Interviewer: What chemical problem does this site pose?

Designer: The target, a DUF3276 family protein from Flavobacterium sp., presents a face of strands where aromatic side chains lie among charged and polar ones. A binder has to cover the greasy parts while leaving the polar groups with partners. Structures and outcomes here are all computed predictions, with nothing measured.

Interviewer: Here are the sequences.

Target: MKKKELYSARFSRSNRTFFFDIKETVSGIVYLQISESKLVDDQFEHQRLSVFAESLDNFTDELAKAKYALRKISEQRHSEKKRKTQKR

Starting 93-residue minibinder: NPLPRGSPAYQALKAKLFRRIYEELSRRAARKGLEEKDFASLLRYFLDHAEELLGMGVGDEEVEEVVEEIASDFDRFAAFAREMRRRARGEAQ

Folding the sequences together gives this model.
Amino acid sequence: MKKKELYSARFSRSNRTFFFDIKETVSGIVYLQISESKLVDDQFEHQRLSVFAESLDNFTDELAKAKYALRKISEQRHSEKKRKTQKR
Amino acid sequence: NPLPRGSPAYQALKAKLFRRIYEELSRRAARKGLEEKDFASLLRYFLDHAEELLGMGVGDEEVEEVVEEIASDFDRFAAFAREMRRRARGEAQ
Repeated sequence: MKKKELYSARFSRSNRTFFFDIKETVSGIVYLQISESKLVDDQFEHQRLSVFAESLDNFTDELAKAKYALRKISEQRHSEKKRKTQKR
Repeated sequence: NPLPRGSPAYQALKAKLFRRIYEELSRRAARKGLEEKDFASLLRYFLDHAEELLGMGVGDEEVEEVVEEIASDFDRFAAFAREMRRRARGEAQ
């Protein structure tokens, strides 16, 4: 039986493309592969990581936490800039 | 079960898989007119991925299935690499 494409998505920003693919091992275990293709100094660099199903909930939970922390830190850094420029 | 990395059986399987990947990706790169350095970077990446798959228990019976999966990914990665270069040339001008 011909292996069907399971799931693929991608997005690009600046000098990078990110791929989000569902893959299957030879034993039939499905997993998420996240890949990055990056153009730096006229050379492509490619990297990947794999998240198996048993780790996927933990991975997405930690990613969501990191996203929230990033937003809070970014807001704090922006507020500190405004206070410094307003202290004349 | 993955073969022991030091065994002659592992090395023979790795050599077979790497040769098949090189042959198939070279053919596709030529058809696409992919620049040599872009082919080299993708080949290095997919050979590294293939060795990872060997560590997960890919055997001789799965070689052609793995080659086709990698070749399909190669087509996608190559298409976006060409698009990124086209954008970079337009931005440089």

Each substitution is in the binder, and each design is compared with the incumbent, the best so far. What does V58A/E62H do?

Designer: It is predicted to boost binding, and becomes the incumbent. His62 in helix 3 rests against target Val26, as the glutamate did, while loop position 58 still only grazes that valine. Binder Met56 gains contact with target Tyr31. Removing a negative charge beside a hydrophobic residue may help, but neither substitution is isolated.

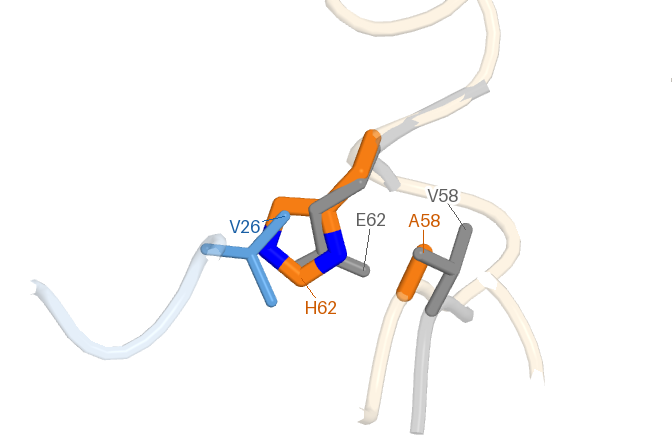
V58A/E62H near target Val26, with old side chains gray, new ones orange and target residues blue. Only one of the repeated predictions is pictured each time, with dashes for its possible hydrogen bonds; the description keeps to bonds found in a majority of the models.

Interviewer: What about R85L, in helix 3?

Designer: Predicted binding is greatly diminished. Arg85 makes a salt bridge with target Asp42 and a hydrogen bond to its backbone. Leucine keeps the packing against target Leu39 and Phe44 but can make neither polar link, which probably matters in this design.

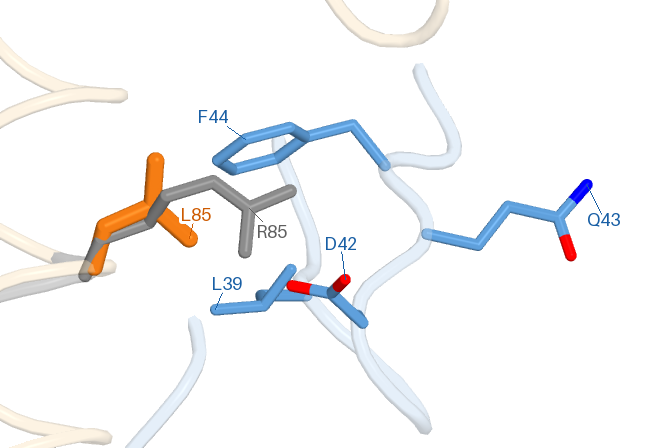
R85L with target Leu39, Asp42, Gln43 and Phe44.

Interviewer: And L42I, in helix 2?

Designer: Binding is predicted to stay about the same, so the incumbent stands. Both isomers lie against target His46. Binder Phe77 trades target Ser35 for Ser37 and His46, and binder Lys37 loses a backbone hydrogen bond to target Asp42, so gains and losses may cancel.

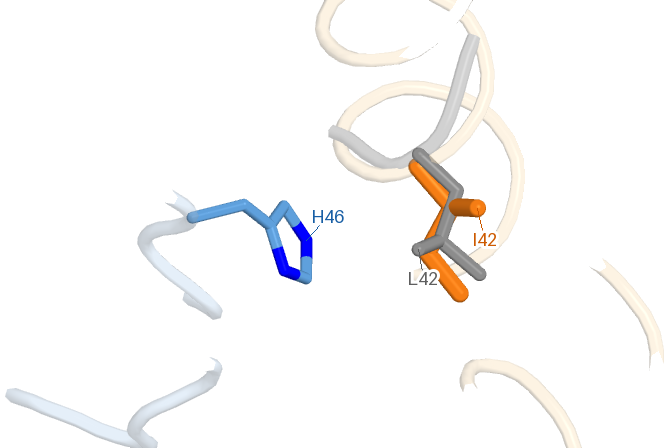
L42I beside target His46.

Interviewer: How does L53M/D73W fare?

Designer: The pair is predicted to diminish binding. Asp73 sits near the like charge of target Asp21 but forms a salt bridge with target Lys23. Tryptophan touches both without a charge, and binder Glu69 also loses its bridge to Lys23. Those bridges may outweigh the new packing, though Met53 also gives up leucine's faint contact with target Tyr31.

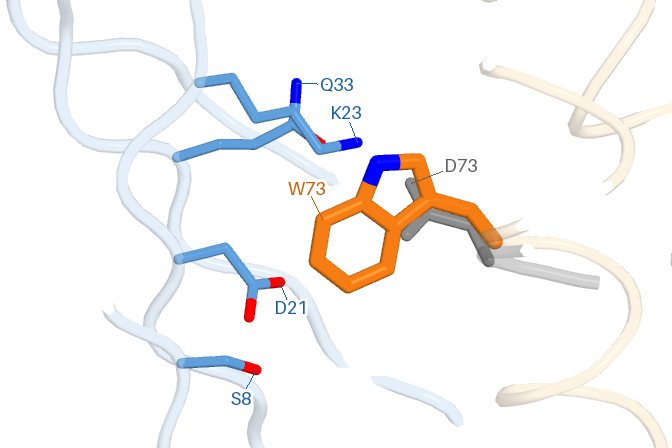
D73W with target Ser8, Asp21, Lys23 and Gln33.

Interviewer: What follows from A81I/R87G?

Designer: Predicted binding hardly changes, and neither is kept. Isoleucine meets target Phe44 as alanine does, while glycine gives up only a glancing contact with target Ser12. Binder Asp38 loses touch with Phe44, so the extra bulk may simply redistribute the packing.

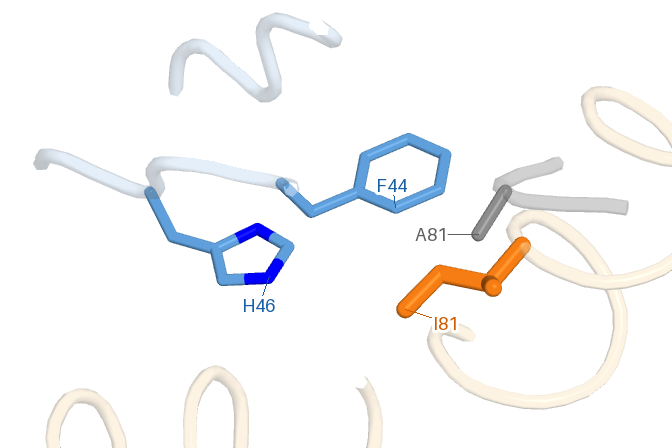
A81I with target Phe44 and His46.

Interviewer: And Y45N/R85M?

Designer: This design is predicted to diminish binding greatly. Tyr45 in helix 2 lies across target His46, Gln47 and Arg48 and hydrogen bonds to target Ser35. Its ring and the charge of Arg85 disappear together, and the binder cannot be placed reliably, so there are no new contacts to interpret.

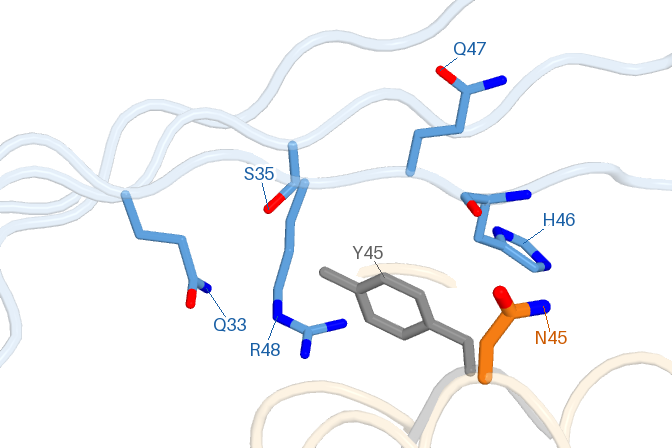
Y45N, overlaid on the earlier design's pose, with target Gln33, Ser35, His46, Gln47 and Arg48.

Interviewer: What does Y45S do alone?

Designer: It greatly diminishes predicted binding. Serine only brushes target His46 and Arg48, and the neighboring binder Ser41 shifts its contacts. A side chain this short apparently cannot replace the broad surface of the ring.

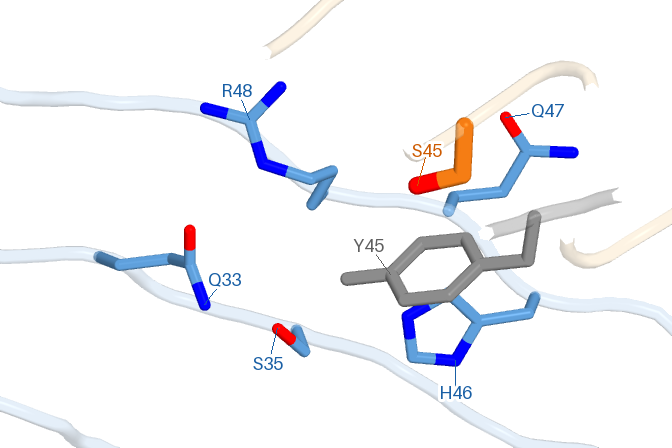
Y45S with target Gln33, Ser35, His46, Gln47 and Arg48.

Interviewer: What about E68I/R87H?

Designer: Binding is expected to be essentially unchanged, and the incumbent stays. Position 68 has no lasting contact with the target as either residue, and histidine loses only arginine's light touch on target Ser12. Both positions seem peripheral.

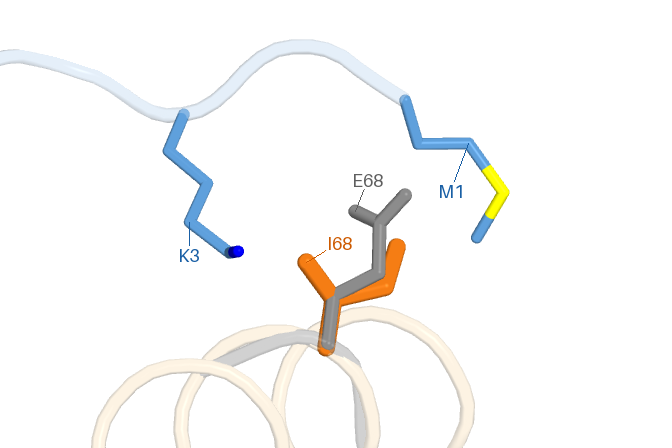
E68I with target Met1 and Lys3.

Interviewer: And E68D/R85L?

Designer: Together they are predicted to diminish binding. Asp68 makes no stable contact either. Leu85 keeps target Phe44 but loses Leu39 and both links to Asp42, which makes it the likelier cause.

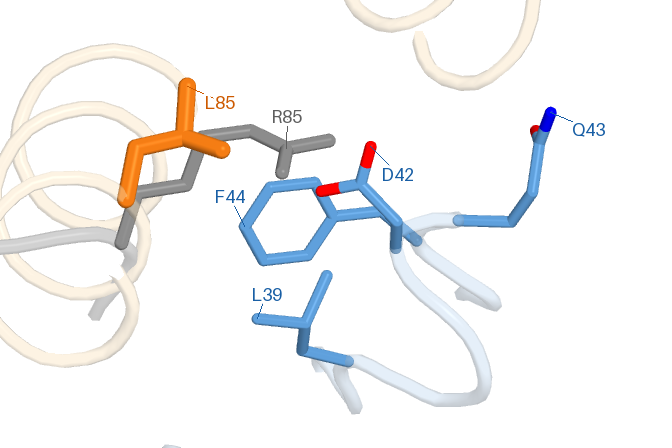
R85L beside target Leu39, Asp42, Gln43 and Phe44.

Interviewer: How does H62Y compare?

Designer: Tyrosine is predicted to diminish binding. It sits against target Val26 just as histidine does, while binder Met56 loses target Tyr31. The contacts do not clearly explain the drop.

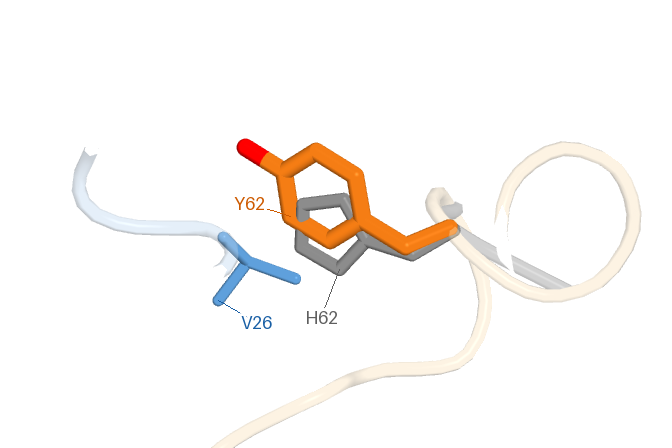
H62Y beside target Val26.

Interviewer: What happens with K32M/H49Q?

Designer: The prediction is a boost in binding, and both enter the incumbent. In helix 2, His49 hydrogen bonds to target Arg48; Gln49 still lies along that arginine but bonds to target Gln33 instead. Two amides can pair well, since each both donates and accepts. Position 32 in helix 1 makes no lasting contact, though its contribution cannot be excluded. Binder Arg85 loses its packing but keeps its links to target Asp42.

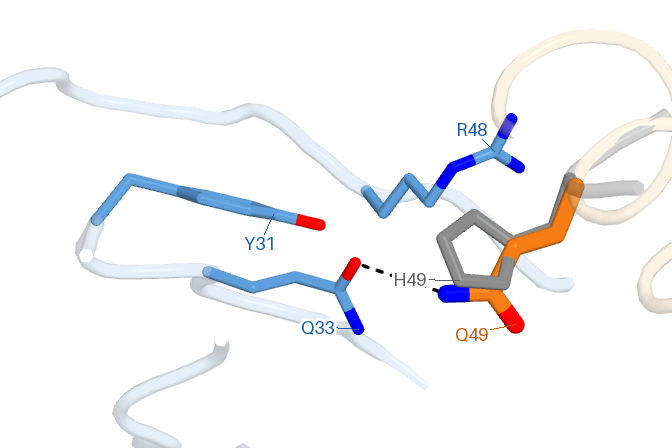
H49Q with target Tyr31, Gln33 and Arg48.

Interviewer: What does L42I do on this incumbent?

Designer: Here it is predicted to diminish binding. Isoleucine still meets target His46, but binder Lys37 again loses its backbone hydrogen bond, and binder Phe80 shifts from target Arg10 and Phe19 toward Arg16 and Ser37. Branching near the backbone may nudge the helices, at a cost that depends on the surrounding design.

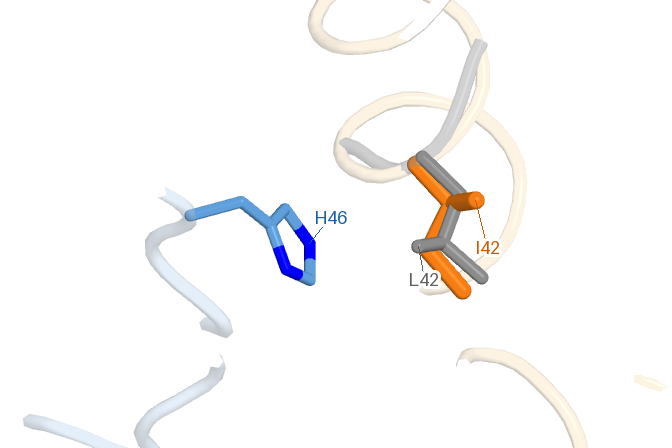
L42I next to target His46.

Interviewer: And F80N, in helix 3?

Designer: Asparagine is predicted to boost binding and joins the incumbent. Phe80 covers target Arg10, Thr17 and Phe19. Asn80 gives up Arg10, stays against the other two and adds a hydrogen bond to Thr17. A small amide plausibly suits this partly polar patch better than a ring that leaves the threonine without a binder partner.

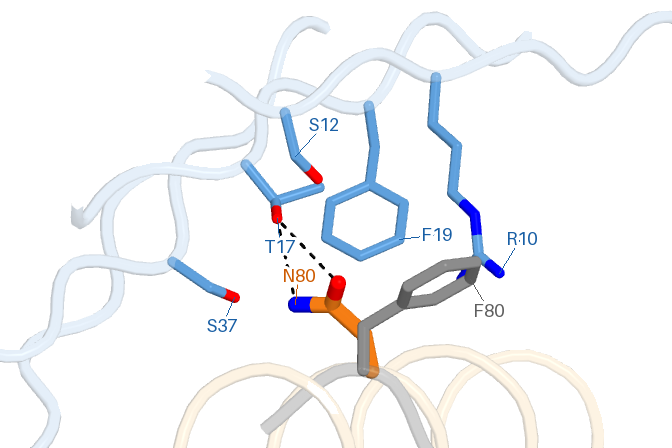
F80N with target Arg10, Ser12, Thr17, Phe19 and Ser37.

Interviewer: What about Y45F/R85L?

Designer: Predicted binding is about level, so neither is adopted. Phe45 loses the hydrogen bond to target Ser35 but keeps the ring's contacts, and its backbone bonds to target Arg48. Leu85 trades target Asp42 for Leu39 and Phe44, and binder Met84 gains target Ser37 and Leu39. That packing may compensate, so the need for Arg85 appears to depend on context.

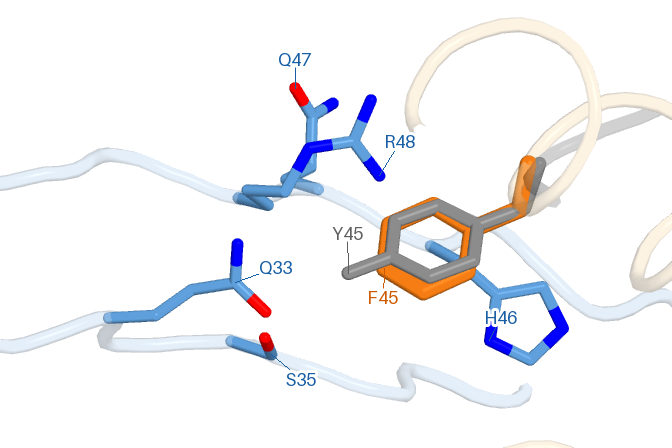
Y45F with target Gln33, Ser35, His46, Gln47 and Arg48.

Interviewer: And Y45T/M84W?

Designer: They are predicted to diminish binding greatly. Thr45 touches target His46 and hydrogen bonds to Arg48 but covers less of that strand, and binder Asp48 loses its salt bridge. Trp84 keeps methionine's contacts with target Asn15 and Phe44, swaps Arg16 for Ser14 and bonds to Thr17. Given the serine result, I suspect the missing ring at 45, although tryptophan may contribute.

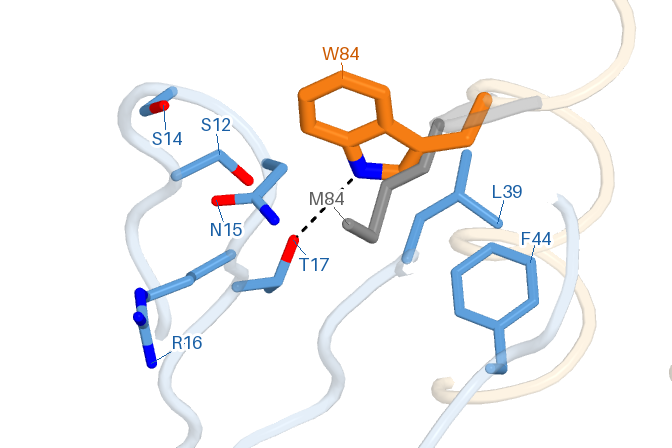
M84W with target Ser12, Ser14, Asn15, Arg16, Thr17, Leu39 and Phe44.

Interviewer: What does L42N do?

Designer: Predicted binding is diminished. Leucine sits firmly against target His46, whereas asparagine scarcely reaches it. The histidine ring seems to favor a nonpolar neighbor of leucine's shape.

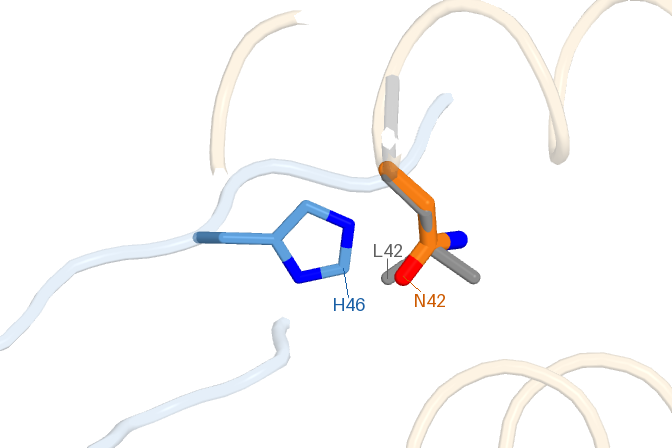
L42N beside target His46.

Interviewer: And Y45F by itself?

Designer: No real change in binding is predicted, and tyrosine stays. Phenylalanine again spans target His46, Gln47 and Arg48, with a backbone hydrogen bond to the last. The bond to target Ser35 goes, as does binder Asp48's salt bridge, suggesting that the ring matters more than its hydroxyl.

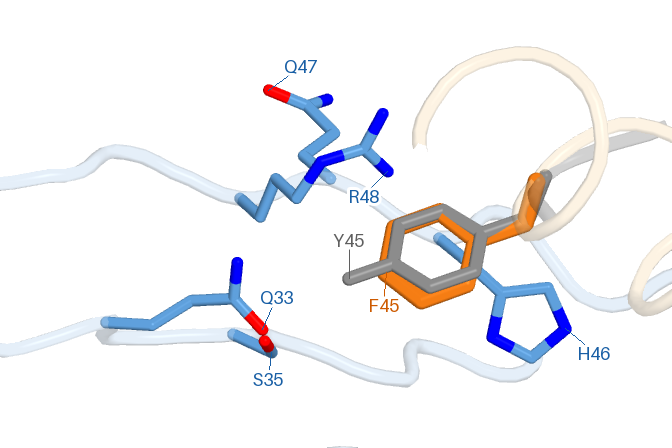
Y45F among target Gln33, Ser35, His46, Gln47 and Arg48.

Interviewer: What about Y45F/L53N?

Designer: This also leaves predicted binding about where it is, and is not kept. Phe45 makes the same contacts, and Asn53 loses only leucine's marginal touch on target Tyr31. Position 53 seems to contribute little directly.

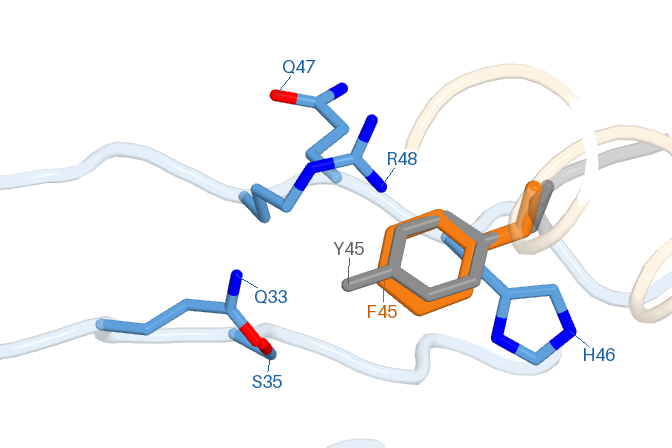
Y45F near target Gln33, Ser35, His46, Gln47 and Arg48.

Interviewer: Which design is best overall?

Designer: The one carrying K32M/H49Q/V58A/E62H/F80N. It is predicted to boost binding greatly over the start, with a confidently modelled interface.

Final sequence: NPLPRGSPAYQALKAKLFRRIYEELSRRAARMGLEEKDFASLLRYFLDQAEELLGMGAGDEHVEEVVEEIASDFDRFAANAREMRRRARGEAQ

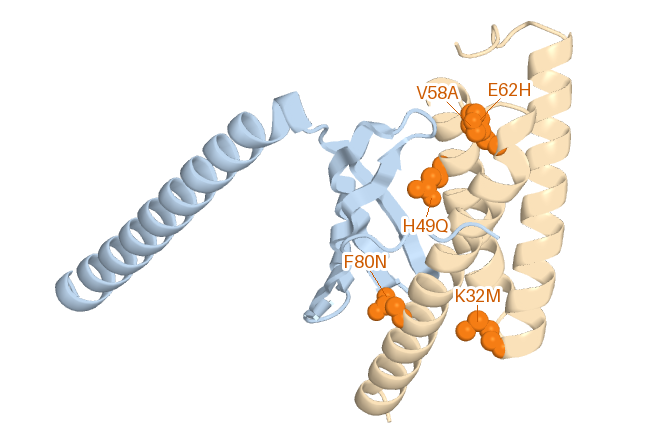
The final complex, with the target pale blue, the binder pale orange and side chains that differ from the start as orange spheres.

Interviewer: So what does this target want from a binder?

Designer: On helix 2, the predictions favor an aromatic ring at 45, tyrosine or phenylalanine, across target His46, Gln47 and Arg48, with leucine at 42 against His46. They favor amides beside polar partners: Asn80 at target Thr17 and, less certainly, Gln49 at target Gln33. Histidine at 62 does better than tyrosine against target Val26.

The best design also pairs charges: binder Lys37 and Arg85 with target Asp42, binder Asp48 and Glu52 with target Arg48, binder Glu69 and Asp73 with target Lys23, and binder Arg76 with target Asp21. Several of these are never varied, and Arg85 is the safer choice without being indispensable. The predictions argue against small polar residues at 45, asparagine or isoleucine at 42 and, tentatively, trading the charge at 73 for bulk.